The target is an HD domain-containing protein from Gammaproteobacteria.

Target sequence: MNMIDKAREFAIERHGNQSYGQHPYWVHLDDVAKLAADFGERAVVISYLHDVVEDTPTTIKEIQENFSEFVADCVEIVTDEPGETRKLRKAKTYKKMASVHGELELALIVKAADRLANIKASLVNRSKKHMNMYQSEHDCFKKSAYRPGLCEALWSEMDKLIDKTKLQK

Starting nanobody, numbered sequentially along the chain: QVKLEESGGGLVQAGGSLRLSCAASGRTFEIDLMGWFRQTPGKERELVAAIGGSGGEGHYADSVKGRFTISRDNAKSTVYLQMNSLKPEDTAVYYCAAKIMYLDDRYWGPGTQVTVSS

A model of the two together, with the target as the first chain:
Amino acid sequence: MNMIDKAREFAIERHGNQSYGQHPYWVHLDDVAKLAADFGERAVVISYLHDVVEDTPTTIKEIQENFSEFVADCVEIVTDEPGETRKLRKAKTYKKMASVHGELELALIVKAADRLANIKASLVNRSKKHMNMYQSEHDCFKKSAYRPGLCEALWSEMDKLIDKTKLQK
Amino acid sequence: QVKLEESGGGLVQAGGSLRLSCAASGRTFEIDLMGWFRQTPGKERELVAAIGGSGGEGHYADSVKGRFTISRDNAKSTVYLQMNSLKPEDTAVYYCAAKIMYLDDRYWGPGTQVTVSS
């Protein structure tokens, strides 16, 4: 079994009956993986695994043991930091991402793909509250995770969707 | 908004049992996943058990597997954690959490103290 199939099977098993709105959670995982597909096998693997530590009892150590240290490091980067409020969690997470350089920037590609997938799902389902939140966070998220020349198509699409909702106010 | 309220914590002797409840109210249709976390002083919260928004089989941390059971009453939007064969190391504040669709985020309850004495 190749590493992509292994990651998908692992993530589906660990997420169990978790939903993504009206869909099984694997629909979201496939969406993120498709957005990350052009960035190589490891980006797709990380896409499938991006929420297993956050949403299941799976540990970073388990990811390292089943995949690799590099994959585990990337999953840790995309995993939100703990905190009592969204504001506190995002502030810690943005600080963590802002310090990411080099090979680990693959995690930033997956984080951008994940956010774009959630923005698209929010738009399709007319979730105005969720879109307002993404709109308000966009500048800080981009300052933290954007790198010139890195996944520009994902950022261009995200910028466009965020700008479209601002104009519709 | 989703609001979460835990109950059922308290003091129990080692080997005993407790049942925690977490009632969700508000926009509960937005909930993709519910779970229980626990935290001891000076440590980060750890996920203990999780269950999907529609119920089904729960997932458990290795440290509680076989002793704890998570279940969901969809009619009441309530999740339970049955904790059996309790050990002193299970002592913690237990938090209920609900992951919200499309947000990659959670709402948290205020927490309930569980204390297991020798």

Every structure and binding outcome below is a computed prediction, and nothing has been measured.

## Step 1

The first substitutions, E30L and D32N, lie in the binder's CDR1. E30 only grazes target H130, whereas D32 hydrogen bonds with target S19 and G21 and rests against Y20. The variant is predicted to bind far worse, so the starting sequence remains the working design. No reliable pose emerges, leaving disruption around D32 a plausible but unconfirmed cause.

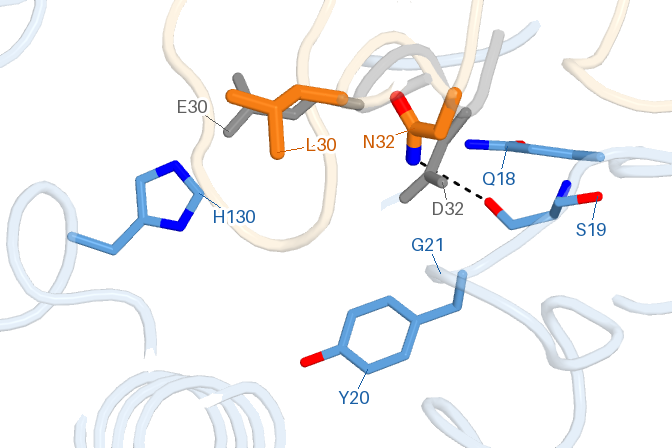
D32N and E30L are shown with target S19, Y20, G21 and H130, with old side chains gray, new ones orange and target residues blue. The close-ups each come from a single predicted structure, whose polar contacts are dashed; the description keeps to bonds found in a majority of the models.

## Step 2

E57R and H59Q alter CDR2. E57 scarcely reaches target N17, while H59 hydrogen bonds to the backbone of target E13 and touches R14, G16 and P57. This pair is predicted to bind better and enters the working design. Q59 preserves most of the histidine's contacts, and R57 forms a salt bridge with target E13. Matching that negative charge may explain the gain.

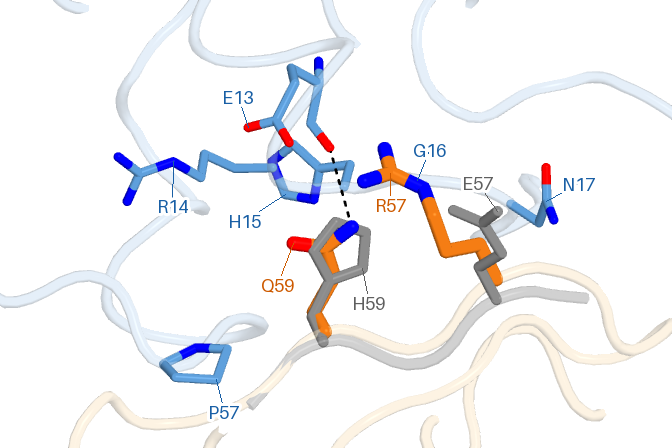
H59Q and E57R appear beside target E13, R14, N17 and P57.

## Step 3

G53R in CDR2 accompanies Y102E in CDR3. G53 brushes target N17, while Y102 lies against target Y20, G21, A121 and N125, hydrogen bonding to the last. Predicted binding is worse, and neither is kept. R53 gains hydrogen bonds to target S19 and G21, and E102 bonds to target S122 and N125 but leaves G21. New polar contacts may not repay the loss of an aromatic ring.

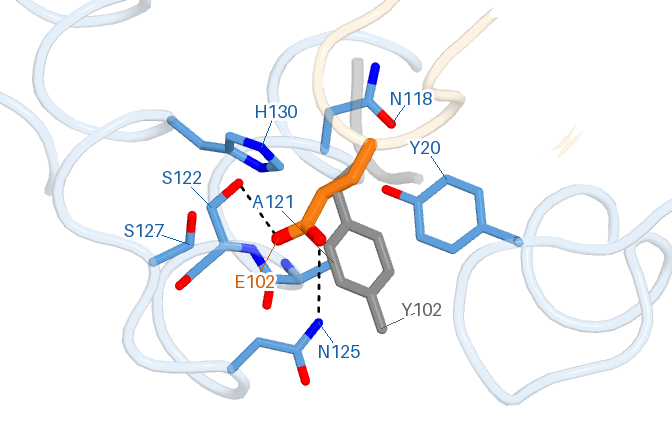
Y102E is shown among target Y20, A121, S122 and N125.

## Step 4

G52Q replaces a CDR2 glycine that skims target N17 and Q18, and L103S replaces a CDR3 leucine resting on target H130 and M133. The variant is predicted to bind about as well, so the working design stands. Q52 hydrogen bonds to both of its target neighbours, but S103 touches only target H130, and binder D32 loses its bonds to target S19. Gains and losses may cancel.

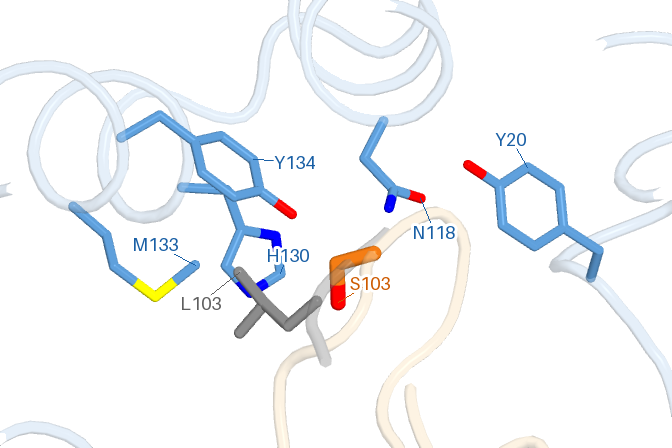
L103S is drawn with target H130, M133 and Y134.

## Step 5

L33T changes a CDR1 leucine touching target Q18 and D55. D104N neutralizes a CDR3 aspartate that pairs with target K90 but lies near the like-charged D80. The result is predicted to bind far worse and is discarded. N104 trades the salt bridge for a hydrogen bond to target E54, and T33 leaves target D55. Binder D32 also loses contacts, suggesting that the disturbance spreads along CDR1.

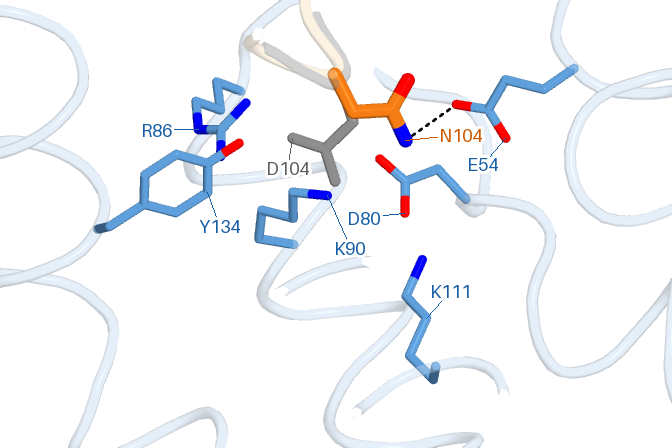
D104N appears with target E54, D80 and K90.

## Step 6

Q59D places an acid where the binder hydrogen bonds to the backbone of target E13. D105Y removes a CDR3 acid that forms salt bridges with target R86 and R89. Predicted to bind far worse, the pair is dropped. The model cannot place this variant confidently, so repulsion from target E13 and loss of the arginine pairing are only possible explanations.

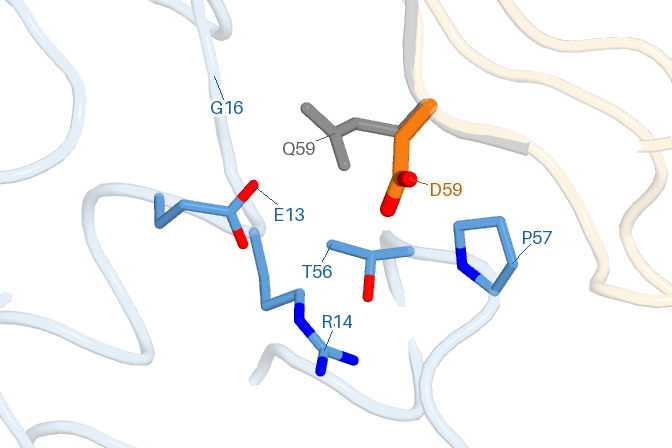
Q59D is laid onto the earlier design's pose beside target E13, R14 and P57.

## Step 7

G56L and Q59Y both enlarge CDR2 residues. G56 hardly meets target N17, while Q59 contacts target E13, R14 and P57. The variant is predicted to bind far worse and is set aside. L56 finds no stable partner, and Y59 abandons the glutamine's contacts for target G16 and N17. The loop may accommodate the added bulk poorly.

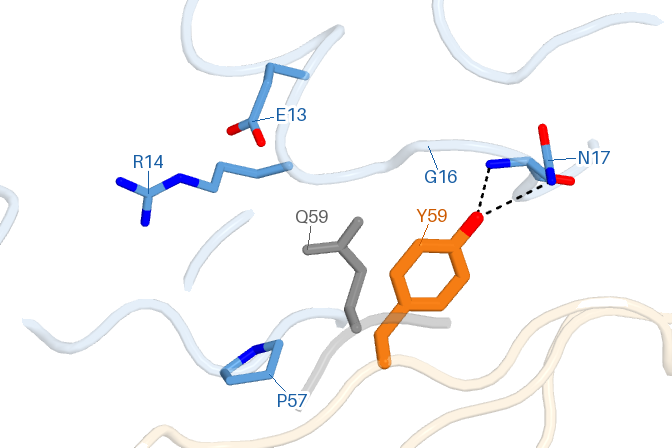
Q59Y is shown with target E13, R14, G16, N17 and P57.

## Step 8

G53N adds an amide where the binder only brushes target N17, and L103G removes the side chain lying against target H130 and M133. Together they are predicted to bind better, and both join the working design. N53 hydrogen bonds to target S19, and the G103 backbone to target R86. Binder E30 and D104 both gain salt bridges with target K129, with D104 leaving target D80 and K90. Glycine's flexibility may let CDR3 settle among more suitable charges, although neither substitution is tested alone.

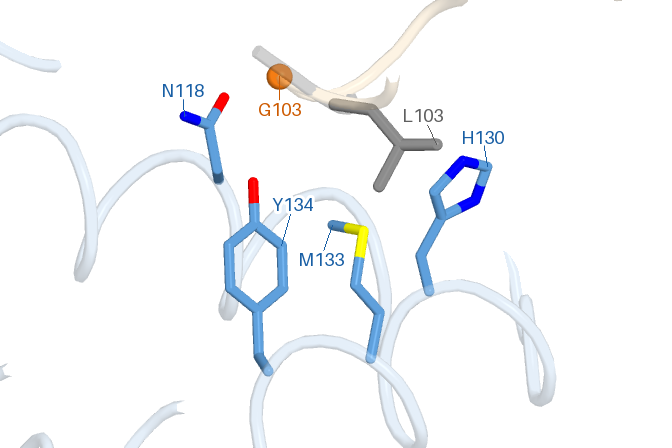
L103G appears beside target H130, M133 and Y134.

## Step 9

G55L alters a CDR2 glycine whose backbone hydrogen bonds to target N17. Y102L replaces the ring lodged among target Y20, G21, A121, N125 and H130. Predicted binding is far worse, and the working design is unchanged. L55 loses the backbone bond, while L102 keeps much of the packing but no hydrogen bond to target N125. The salt bridges to target K129 also disappear. Hydrophobic contact seems a poor replacement for these polar interactions.

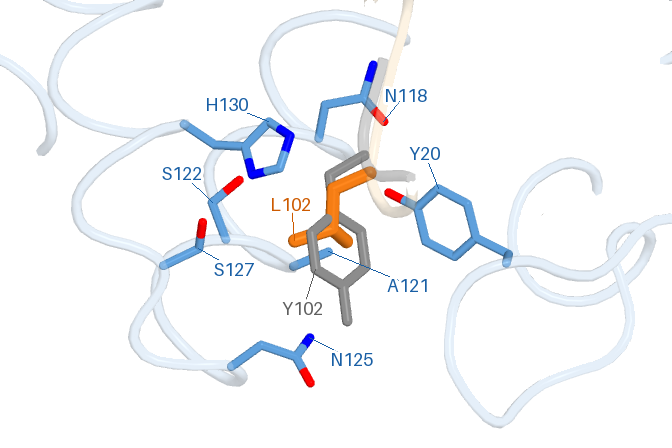
Y102L is drawn among target Y20, A121, S122, N125 and H130.

## Step 10

Y102A cuts the same well-surrounded tyrosine down to a methyl group, and G103V adds a branched side chain where the backbone bonds to target R86. This variant is predicted to bind far worse and is not retained. V103 keeps that bond and reaches target H130 and M133, but A102 packs only against target Y20. Extra contact next door apparently cannot make up for the missing ring.

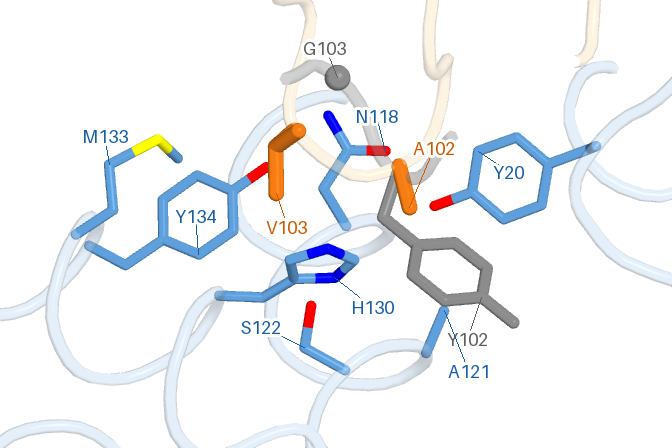
Y102A and G103V are shown with target Y20, A121, H130 and M133.

## Step 11

N53Q lengthens the amide that hydrogen bonds to target S19. R106L removes a CDR3 arginine that pairs with target D55 and bonds to the backbone of target E54. The combination is predicted to bind far worse and is rejected. There is no dependable pose to inspect, but leucine can supply neither the charge nor the hydrogen bond donors that this acidic patch probably favors.

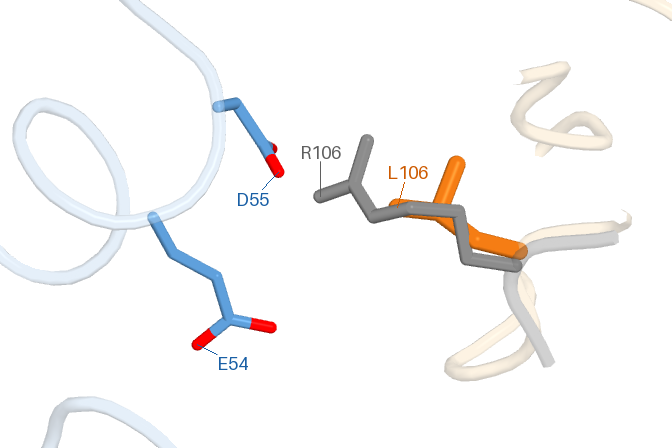
R106L is laid onto the earlier design's pose next to target E54 and D55.

## Step 12

L33A shortens the leucine touching target Q18 and D55. M101F changes a CDR3 methionine that rests on target G21 and bonds through its backbone to target H130. The pair is predicted to bind far worse, so the working design stays. A33 touches only target Q18, while F101 keeps the methionine's contacts. Binder D32 loses target Y20, and binder D104 its bridge to target K129, but these changes do not clearly explain so large a decline.

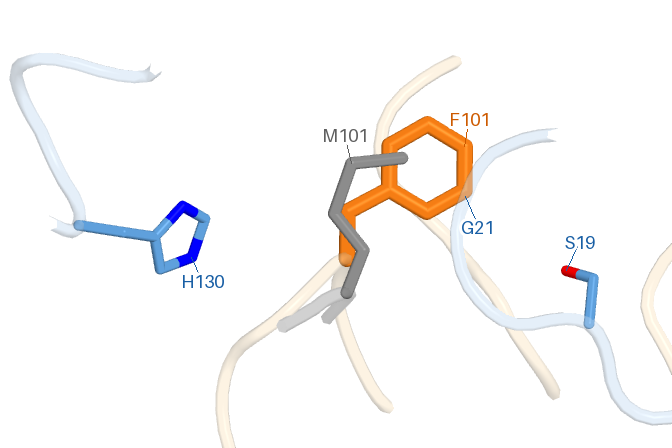
M101F appears with target S19, G21 and H130.

## Step 13

L33A, again shortening the contact with target Q18 and D55, now comes with S54G, which removes a CDR2 hydroxyl bonded to target N17. This variant is predicted to bind better and becomes the working design. A33 retains target Q18, G54 bonds backbone to backbone with target N17, and binder R57 regains a lapsed salt bridge with target E13. Glycine may help CDR2 fit more closely. Comparison with step 12 casts suspicion on M101F, though S54G could also be offsetting a cost of L33A.

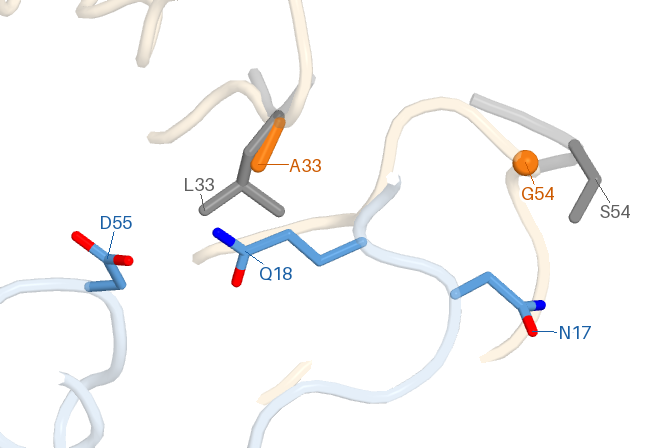
L33A and S54G are shown beside target N17, Q18 and D55.

## Step 14

E30Q neutralizes the partner of target K129, and R106W replaces the arginine that engages target E54 and D55. Predicted binding is far worse, and neither carries forward. Q30 has no lasting contact. W106 still bonds to the backbone of target E54 and lies against D55, but cannot form a salt bridge. The loss of charge pairing at both sites is a likely cause.

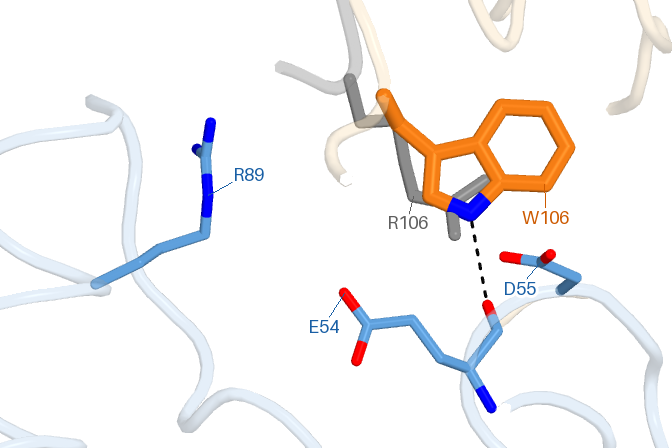
R106W is drawn with target E54, D55 and R89.

## Step 15

N53S changes a residue now bonded backbone to backbone with target N17. Y102S removes the ring touching target Y20, G21, A121, N125, S127 and H130. The variant is predicted to bind worse and is dropped. S53 hydrogen bonds to target S19 and S102 to target H130, but of the ring's packing partners only Y20 remains. A hydroxyl alone seems unable to stand in for tyrosine.

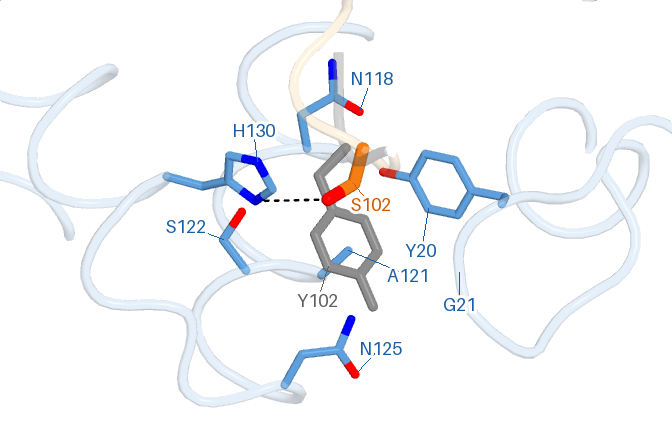
Y102S appears among target Y20, G21, A121, N125 and H130.

## Step 16

D32S shortens the aspartate that engages target S19, Y20 and G21, while G55R replaces the glycine bonded to target N17. Predicted to bind far worse, this pair is also discarded. S32 keeps only the backbone pairing with target S19, and R55 scarcely meets target N17. Binder R57 and Q59 lose their bonds to target E13 as well, suggesting that both CDR1 and CDR2 are unsettled.

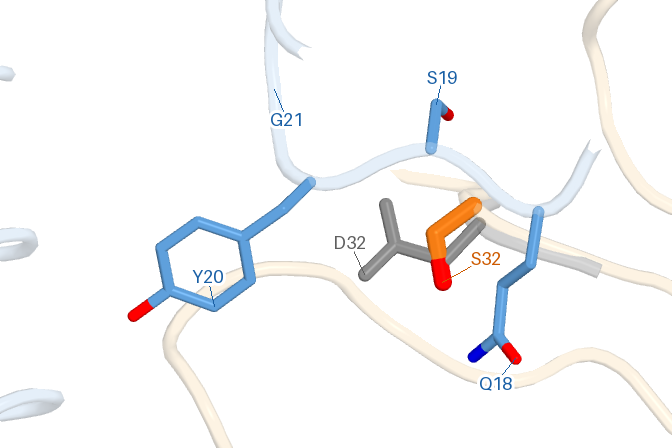
D32S is shown with target Q18, S19, Y20 and G21.

## Step 17

A33Q extends the alanine touching target Q18. D104R reverses the charge of a residue that pairs with target K129, hydrogen bonds to H130 and touches M133. The variant is predicted to bind worse, leaving the working design in place. Q33 adds hydrogen bonds to target Q18 and D55, while R104 keeps only the packing. Binder E30 also loses its bridge to target K129, so a positive charge near that lysine may outweigh the new bonds.

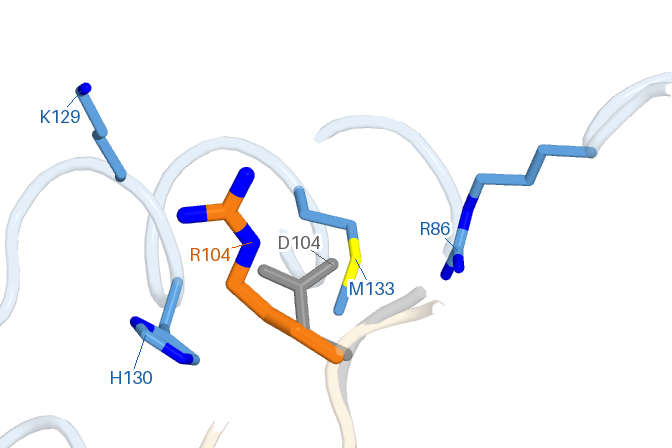
D104R appears beside target R86, K129, H130 and M133.

## Step 18

Q59Y enlarges the glutamine contacting target E13, R14 and P57, and G103Y replaces the glycine bonded to target R86. The pair is predicted to bind far worse and is not adopted. Both tyrosines add packing, but Y103 loses the backbone bond, and binder D104 leaves target K129 for R86, K90 and R115. The extra bulk may force CDR3 into a less favorable arrangement despite the new contacts.

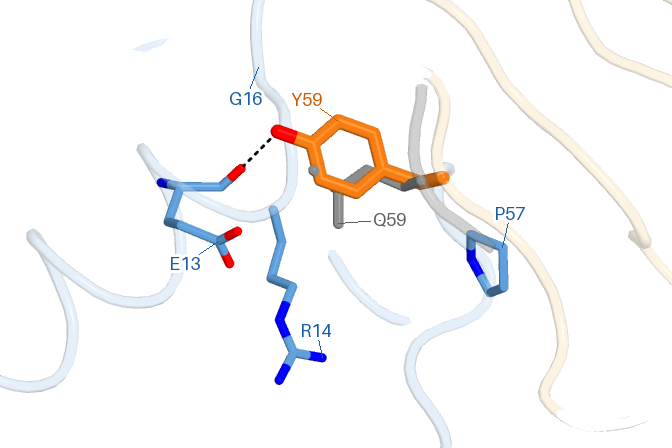
Q59Y is drawn with target E13, R14, G16 and P57.

## The resulting design

The best design is that of step 13, which carries L33A, G53N, S54G, E57R, H59Q and L103G. It is predicted to bind far better than the starting nanobody, with a confidently modelled interface.

Final sequence: QVKLEESGGGLVQAGGSLRLSCAASGRTFEIDAMGWFRQTPGKERELVAAIGNGGGRGQYADSVKGRFTISRDNAKSTVYLQMNSLKPEDTAVYYCAAKIMYGDDRYWGPGTQVTVSS

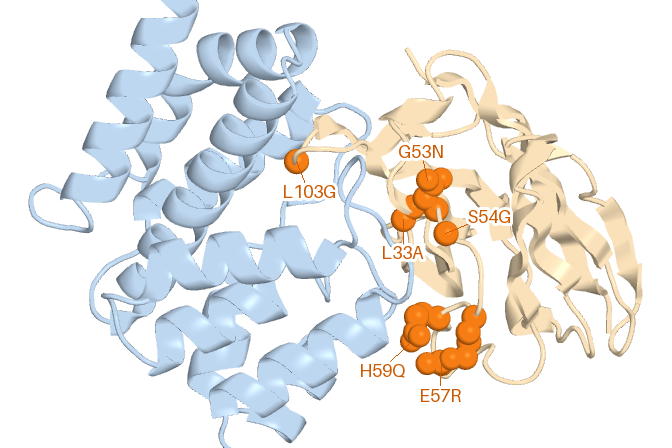
The whole final complex shows the target in pale blue and the binder in pale orange, with side chains that differ from the start as orange spheres.

Because substitutions come in pairs, preferences at single positions remain inferences. In CDR3, the predictions favor tyrosine at 102, which combines broad packing around target Y20, A121 and H130 with a hydrogen bond to N125. Methionine at 101 and glycine at 103 suit its flanks. In CDR1, they favor aspartate at 32 for hydrogen bonding to target S19 and G21, while alanine suffices at 33. In CDR2, they favor asparagine at 53 and glycines at 54 and 55, whose backbones meet target N17, and glutamine at 59.

Around these contacts, the predictions favor complementary charges. Binder acids at 30 and 104 face target K129, and another at 105 faces target R89. Binder K99 and R106 pair with target D55, and binder R57 with target E13. The changes to avoid are removing or reversing those charges, giving up the ring at 102, and adding bulk at binder positions 55, 59, 101 or 103, even when doing so creates new contacts.